Target: a DUF2283 domain-containing protein from Actinomycetes.

Target sequence: MRTTFDAEVDAAYITLVPETESGRSVRNEVVDIAGGTVVLDFDQSGMLLGLEILGATKLLDGVFLAGAERIDR

Starting nanobody (VHH), numbered sequentially along the chain: QVQLQESGGGLVQPGGSLRLSCAASGRPPRTLYMSWFRQAPGKEREFVAVAVLTANRVFYADSVQGRFTVSRDDAKNTVYLQMNSLKPEDTAVYYCAIGPTTLRRGEYDYWGQGTQVTVSA

All structures and binding outcomes here were computed, and none was measured.

## Variant 1

Binder Thr54, in CDR2, was changed to Glu, and the modelled interface improved. The threonine had only grazed target Val30, whereas the glutamate packed against it. Valine offers no partner for a charge, so any direct benefit probably came from the reach of the longer side chain. This variant became the parent.

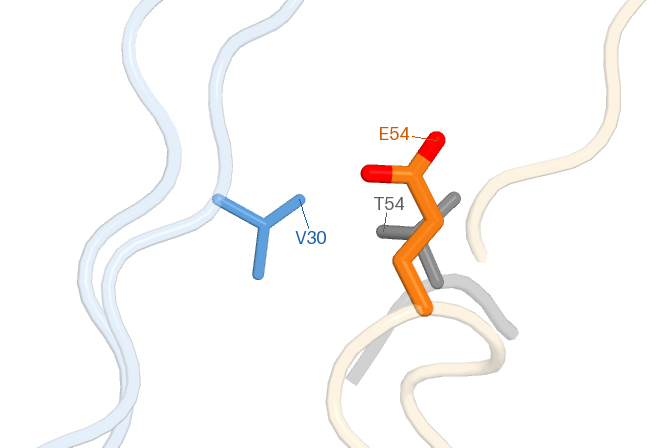
Thr54 to Glu beside target Val30, with the old side chain gray, the new one orange and target residues blue. In every panel, a dashed line is a polar contact in that particular model; some don't hold up in repeat predictions, and the text doesn't count them.

## Variant 2

Two binder substitutions, Phe59 to Ile in CDR2 and Arg105 to Leu in CDR3, made predicted affinity fall sharply. The phenyl ring had covered target Gly36, Thr37, Leu54 and Gly55, and isoleucine retained only Leu54. Glycines leave backbone exposed, which a flat ring can plausibly cover better than a branched chain. Leu105 packed against target Ile71, which the parent's arginine had only brushed, but the pair was still discarded.

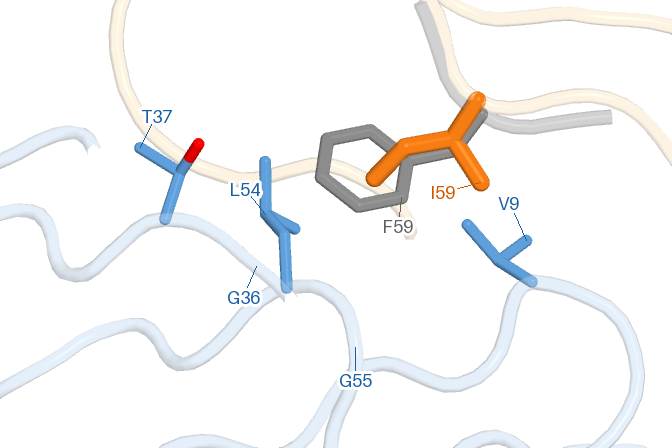
Phe59 to Ile, with target Val9, Gly36, Thr37, Leu54 and Gly55.

## Variant 3

Changing binder Val52 to Tyr and Phe59 to Gln, both in CDR2, was computed to be highly unfavorable. No reliable binding pose emerged. Val52 had sat at the edge of contact with target Val30, Thr37 and Leu54, where tyrosine may have been too bulky, while glutamine replaced the Phe59 ring with a flexible polar chain. Either could have been responsible, and neither was kept.

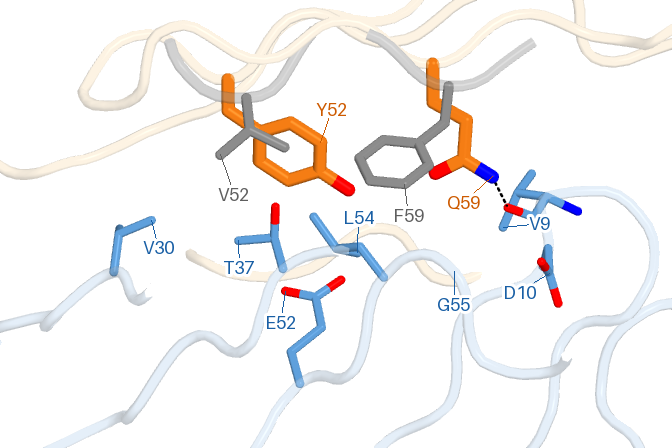
Phe59 to Gln and Val52 to Tyr, with target residues including Val30, Thr37, Leu54 and Gly55.

## Variant 4

With Asn56 to Gly in the binder's CDR2, the modelled interface deteriorated. Neither residue made a persistent target contact, but neighboring Arg57 lost its packing against target Asp32. Glycine may have altered the loop's shape in this parent, which was retained.

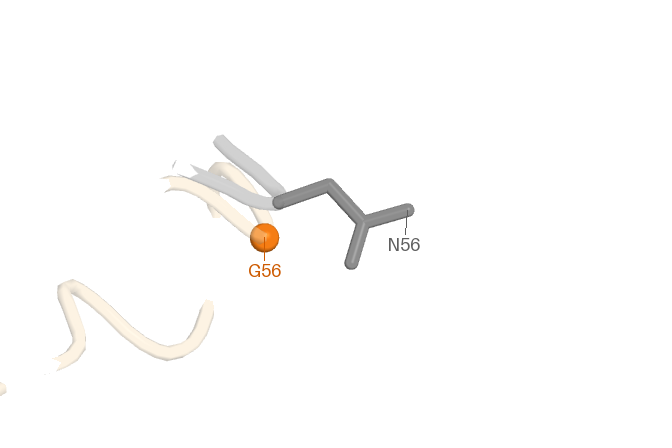
Asn56 to Gly, with no target residue near enough to be drawn.

## Variant 5

Binder Thr102 to Tyr, in CDR3, gave what was expected to be a weaker binder. Threonine had hydrogen-bonded to Glu52, on a target strand, and tyrosine made only marginal contact with it. Both carry a hydroxyl, but the ring probably held it too far out. New packing between binder Leu32 and target Val39 did not compensate, so Thr102 stayed.

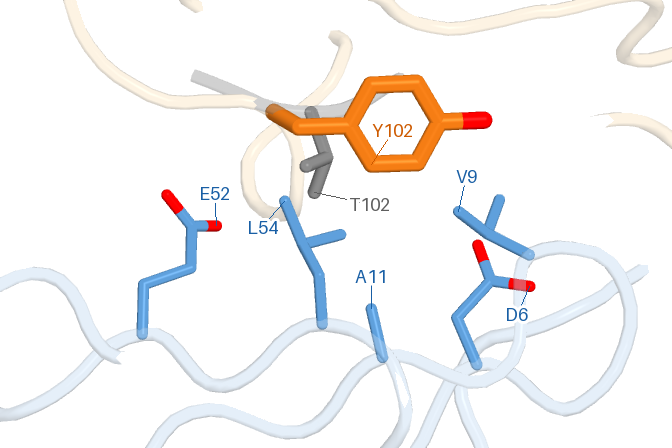
Thr102 to Tyr, with target Asp6, Val9, Ala11, Glu52 and Leu54.

## Variant 6

The binder's CDR2 received Glu54 to Tyr, Ala55 to Asn and Phe59 to Thr. Predicted affinity fell steeply, and the complex could not be modelled with confidence. In the parent, Glu54 had rested on target Val30, Ala55 on Asp32, and Phe59 on the patch around Gly36 and Leu54. Threonine seemed too small to replace the ring, although the three effects could not be separated. All were dropped.

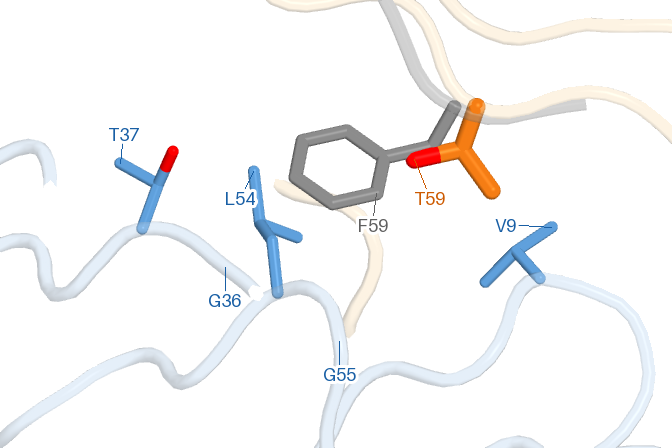
Phe59 to Thr, with target Val9, Gly36, Thr37, Leu54 and Gly55.

## Variant 7

Binder Leu32 to Pro and Tyr33 to Arg in CDR1, together with Arg105 to Gly in CDR3, were computed to be strongly unfavorable. The variant had no dependable pose and was set aside. Leu32 had packed against target Asn28, while Tyr33 had hydrogen-bonded to Glu52 and packed against both it and Leu54. Arginine could in principle pair with Glu52, but might not reproduce the ring's fit. Proline and glycine may also have reshaped their loops.

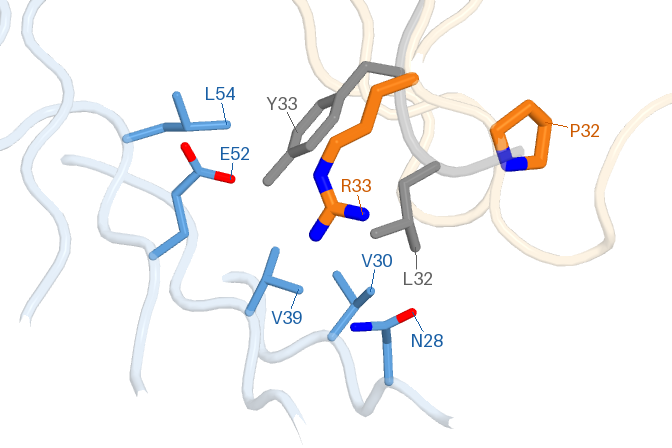
Tyr33 to Arg and Leu32 to Pro, laid onto the parent's pose, with target Asn28, Val30, Val39, Glu52 and Leu54.

## Variant 8

When binder Arg105 to Leu was tried alone in CDR3, predicted affinity fell. Leucine again packed against target Ile71, and binder Leu32 gained contact with Val39, so the contacts did not explain the decline. Losing a positive charge near an acidic surface may have mattered: in the starting design, Arg105 had formed salt bridges with target Asp6 and Glu8. The larger fall in variant 2 suggested that Phe59 to Ile carried its own cost. Arg105 was retained.

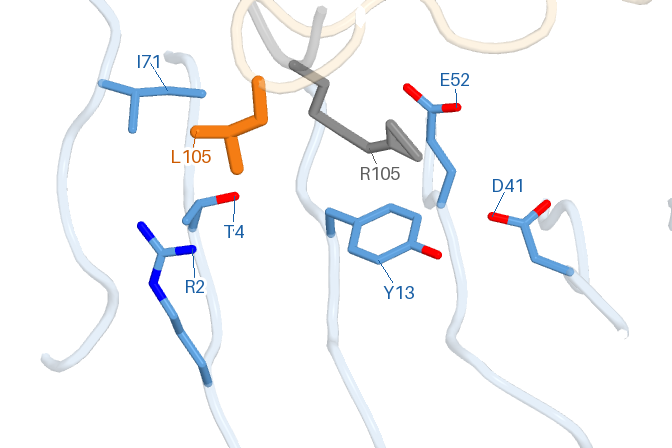
Arg105 to Leu, with target residues including Tyr13, Asp41, Glu52 and Ile71.

## Variant 9

The modelled interface improved with binder Ala55 to Thr in CDR2 and Pro100 to Arg in CDR3. Threonine packed against target Asp32, as alanine had, and neither residue at position 100 held a consistent contact. The contacts therefore left the gain unexplained, though added positive charge or a less constrained CDR3 could have helped. Both substitutions entered the parent.

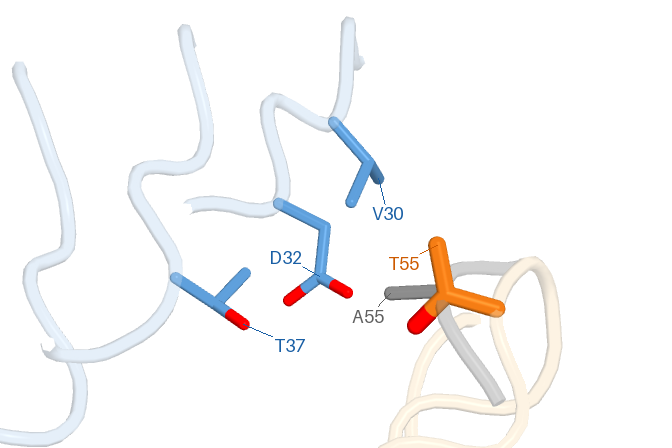
Ala55 to Thr, with target Val30, Asp32 and Thr37.

## Variant 10

Binder Pro28 to Thr in CDR1 was combined with Leu103 to Trp and Glu107 to Gly in CDR3, and predicted affinity rose. Positions 28 and 107 had no lasting target contact before or after. Leu103 had lightly touched target Ala11 and Glu52, whereas tryptophan brushed Asp6 and Val9.

The clearer changes were nearby. Binder Thr102 gained packing against Ala11, and Arg104 formed salt bridges with target Asp6 and Glu8. CDR3 appeared to have settled differently, though no single substitution could be credited. All three were carried forward.

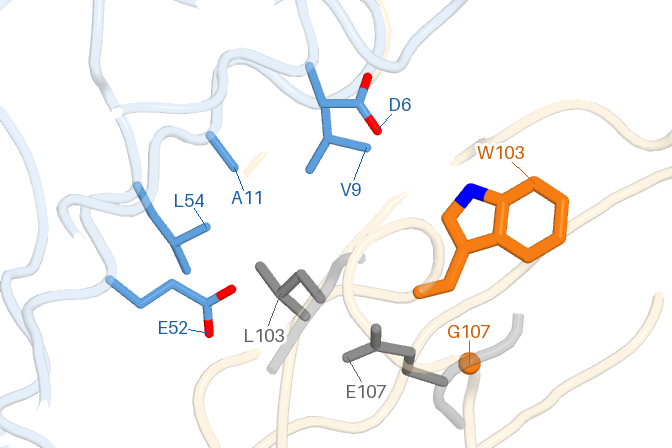
Leu103 to Trp and Glu107 to Gly, with target Asp6, Val9, Ala11, Glu52 and Leu54.

## Variant 11

Replacing binder Arg57 with His in CDR2 was computed to be very unfavorable, leaving no trustworthy pose. Arginine had packed against target Asp32 and Gly36, formed a salt bridge with Asp32, and hydrogen-bonded to the backbone of Ile33, Ala34 and Gly36. Histidine is shorter, mostly neutral and has fewer donors, so it probably could not sustain this network. This single substitution marked Arg57 as a likely anchor, and the parent kept it.

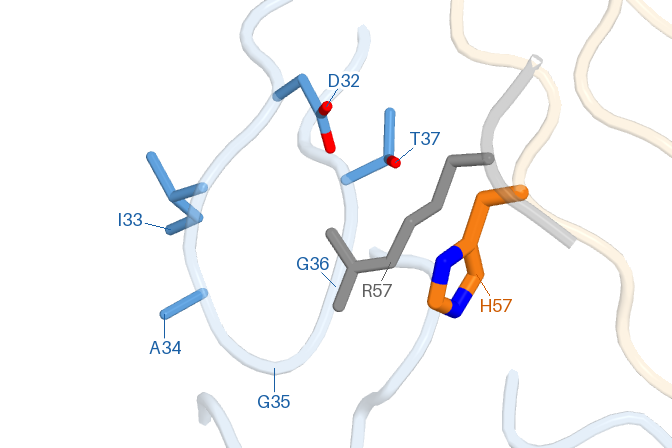
Arg57 to His, with the target segment from Asp32 to Thr37.

## Variant 12

Binder Glu54 to Lys and Thr55 to Ala in CDR2, with Arg100 to Gln in CDR3, produced an expected binder far weaker than the parent. Its placement on the target was uncertain. Glu54 had packed against target Val30 and Thr55 against Asp32, while Arg100 by now grazed Glu52. Alanine had been tolerated at position 55 earlier, which cast some suspicion on the two charge changes without isolating either. None was adopted.

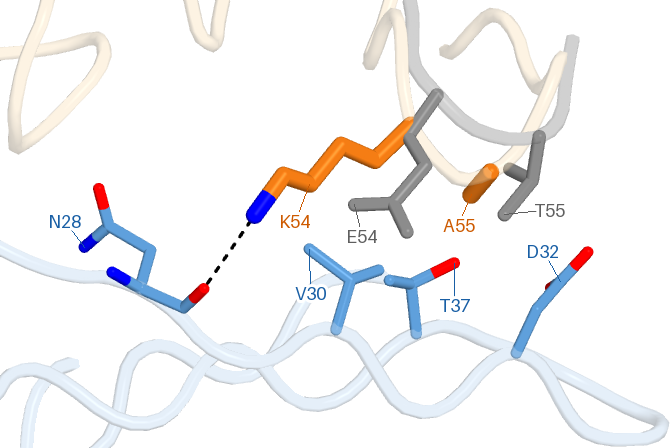
Thr55 to Ala and Glu54 to Lys, with target Asn28, Val30, Asp32 and Thr37.

## Variant 13

With binder Met34 to Ser in CDR1, Asn56 to Gly in CDR2 and Gly99 to Ser in CDR3, the modelled interface improved. None of these positions contacted the target consistently, before or after. Binder Thr102 gained packing against target Leu54 while Thr101 lost a hydrogen bond to Glu52, suggesting an indirect adjustment of CDR3. Gly56 had been unfavorable alone in an earlier parent, so its effect either depended on context or was outweighed here. This became the new parent.

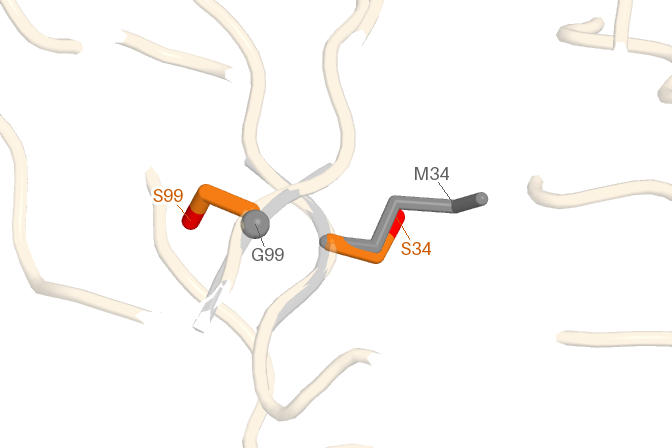
Met34 to Ser and Gly99 to Ser, with no target residue within drawing range.

## Variant 14

Thr101 to Tyr, Thr102 to His and Arg104 to Asp were introduced into the binder's CDR3, and predicted affinity fell greatly. Thr102 had held target Glu52 through both side-chain and backbone hydrogen bonds; histidine only packed against Glu52 and Tyr13. Arg104 had paired with target Asp6 and Glu8 and packed against Asp6, Ile71 and Asp72. Aspartate, probably repelled by those acids, merely grazed Glu52 and Ile71.

Binder Arg105 also lost the parent's packing against Tyr13 and salt bridge with Glu52. Tyr101 reached target Ser25, Trp103 gained packing and a backbone hydrogen bond with Glu52, and Leu32 met Val39, but these did not compensate. The parent stood.

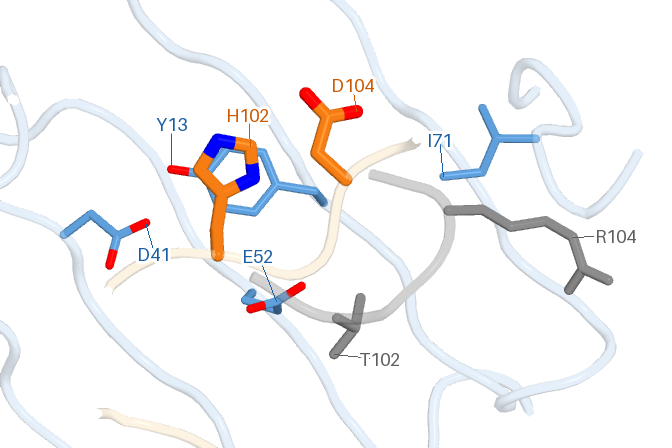
Thr102 to His and Arg104 to Asp, with the parent laid onto the new pose beside target Tyr13, Asp41, Glu52 and Ile71.

## Variant 15

Binder Tyr33 to Lys in CDR1, Val50 to Phe in CDR2 and Thr101 to Arg in CDR3 were together computed to be severely unfavorable. No convincing pose was found. As in variant 7, a flexible cation had replaced the ring that engaged target Glu52 and Leu54, again with other changes. Val50 and Thr101 had only skimmed target Val9 and Glu52, respectively, and their larger replacements may have caused crowding. The set was discarded.

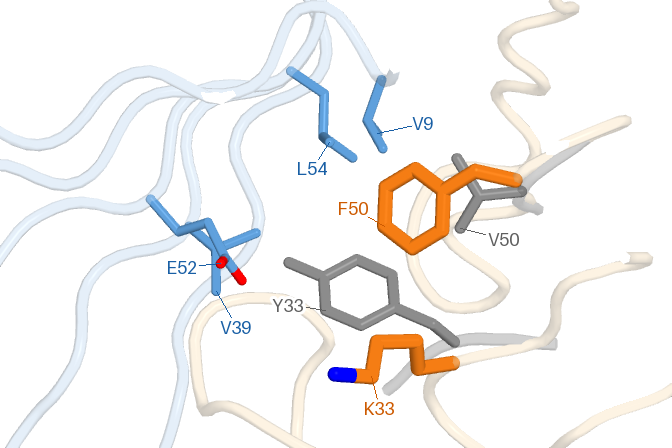
Tyr33 to Lys and Val50 to Phe, laid onto the parent's pose, with target Val9, Val39, Glu52 and Leu54.

## Variant 16

The modelled interface deteriorated after Arg100 to His, Thr102 to Ile and Arg105 to Asp in the binder's CDR3. Ile102 preserved the backbone hydrogen bond to target Glu52 and packing against Glu52 and Leu54, but lost the side-chain hydrogen bond and the Ala11 contact. Neither His100 nor Asp105 held the target, so Arg105's contacts with Glu52 and Tyr13 disappeared.

Binder Thr101 regained its bond to Glu52 and Trp103 moved from Val9 to Tyr13, while Arg104 lost its Glu8 salt bridge and Asp6 packing. The net loss of polar contacts plausibly explained the decline, and the parent was kept.

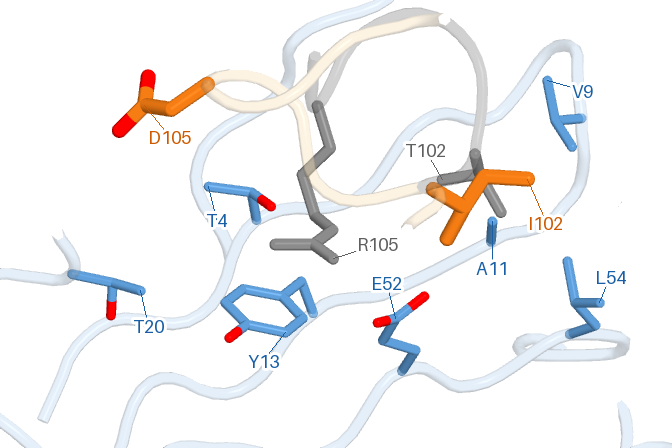
Thr102 to Ile and Arg105 to Asp, with target residues including Ala11, Tyr13, Glu52 and Leu54.

## Resulting design

Variant 13 was the best overall, with a confidently modelled interface and much higher predicted affinity than the start. It carried Thr28, Ser34, Glu54, Thr55, Gly56, Ser99, Arg100, Trp103 and Gly107.

Final sequence: QVQLQESGGGLVQPGGSLRLSCAASGRTPRTLYSSWFRQAPGKEREFVAVAVLETGRVFYADSVQGRFTVSRDDAKNTVYLQMNSLKPEDTAVYYCAISRTTWRRGGYDYWGQGTQVTVSA

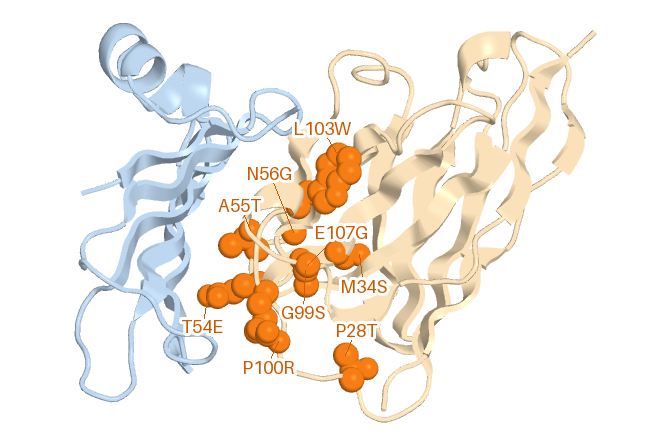
The whole final complex, with the target pale blue, the binder pale orange and side chains that differ from the start as orange spheres.

## What the target wants

The predictions favor arginines placed against this target's acidic sites: binder Arg57 at Asp32 and the adjoining backbone, Arg104 at Asp6 and Glu8, and Arg105 at Glu52 and Tyr13. They also favor hydroxyls at target Glu52, supplied by a small residue at binder Thr102 and an aromatic one at Tyr33.

Packing in the model comes from binder Phe59 over target Gly36, Thr37, Leu54 and Gly55, and from framework Phe47, never varied, at Glu8 and Val9. Smaller contacts pair binder Leu32 with Asn28, Val52 with Thr37, Glu54 with Val30, Thr55 with Asp32 and Trp103 with Val9.

Single substitutions argue against His57, Tyr102 and Leu105 in the binder. Less directly, combined ones argue against removing the rings at 33 and 59 or placing acids at 104 and 105. Added positive charge alone was no guarantee of a better model. The predictions favor preserving the anchors and varying the loop residues around them, judging each change in its current parent.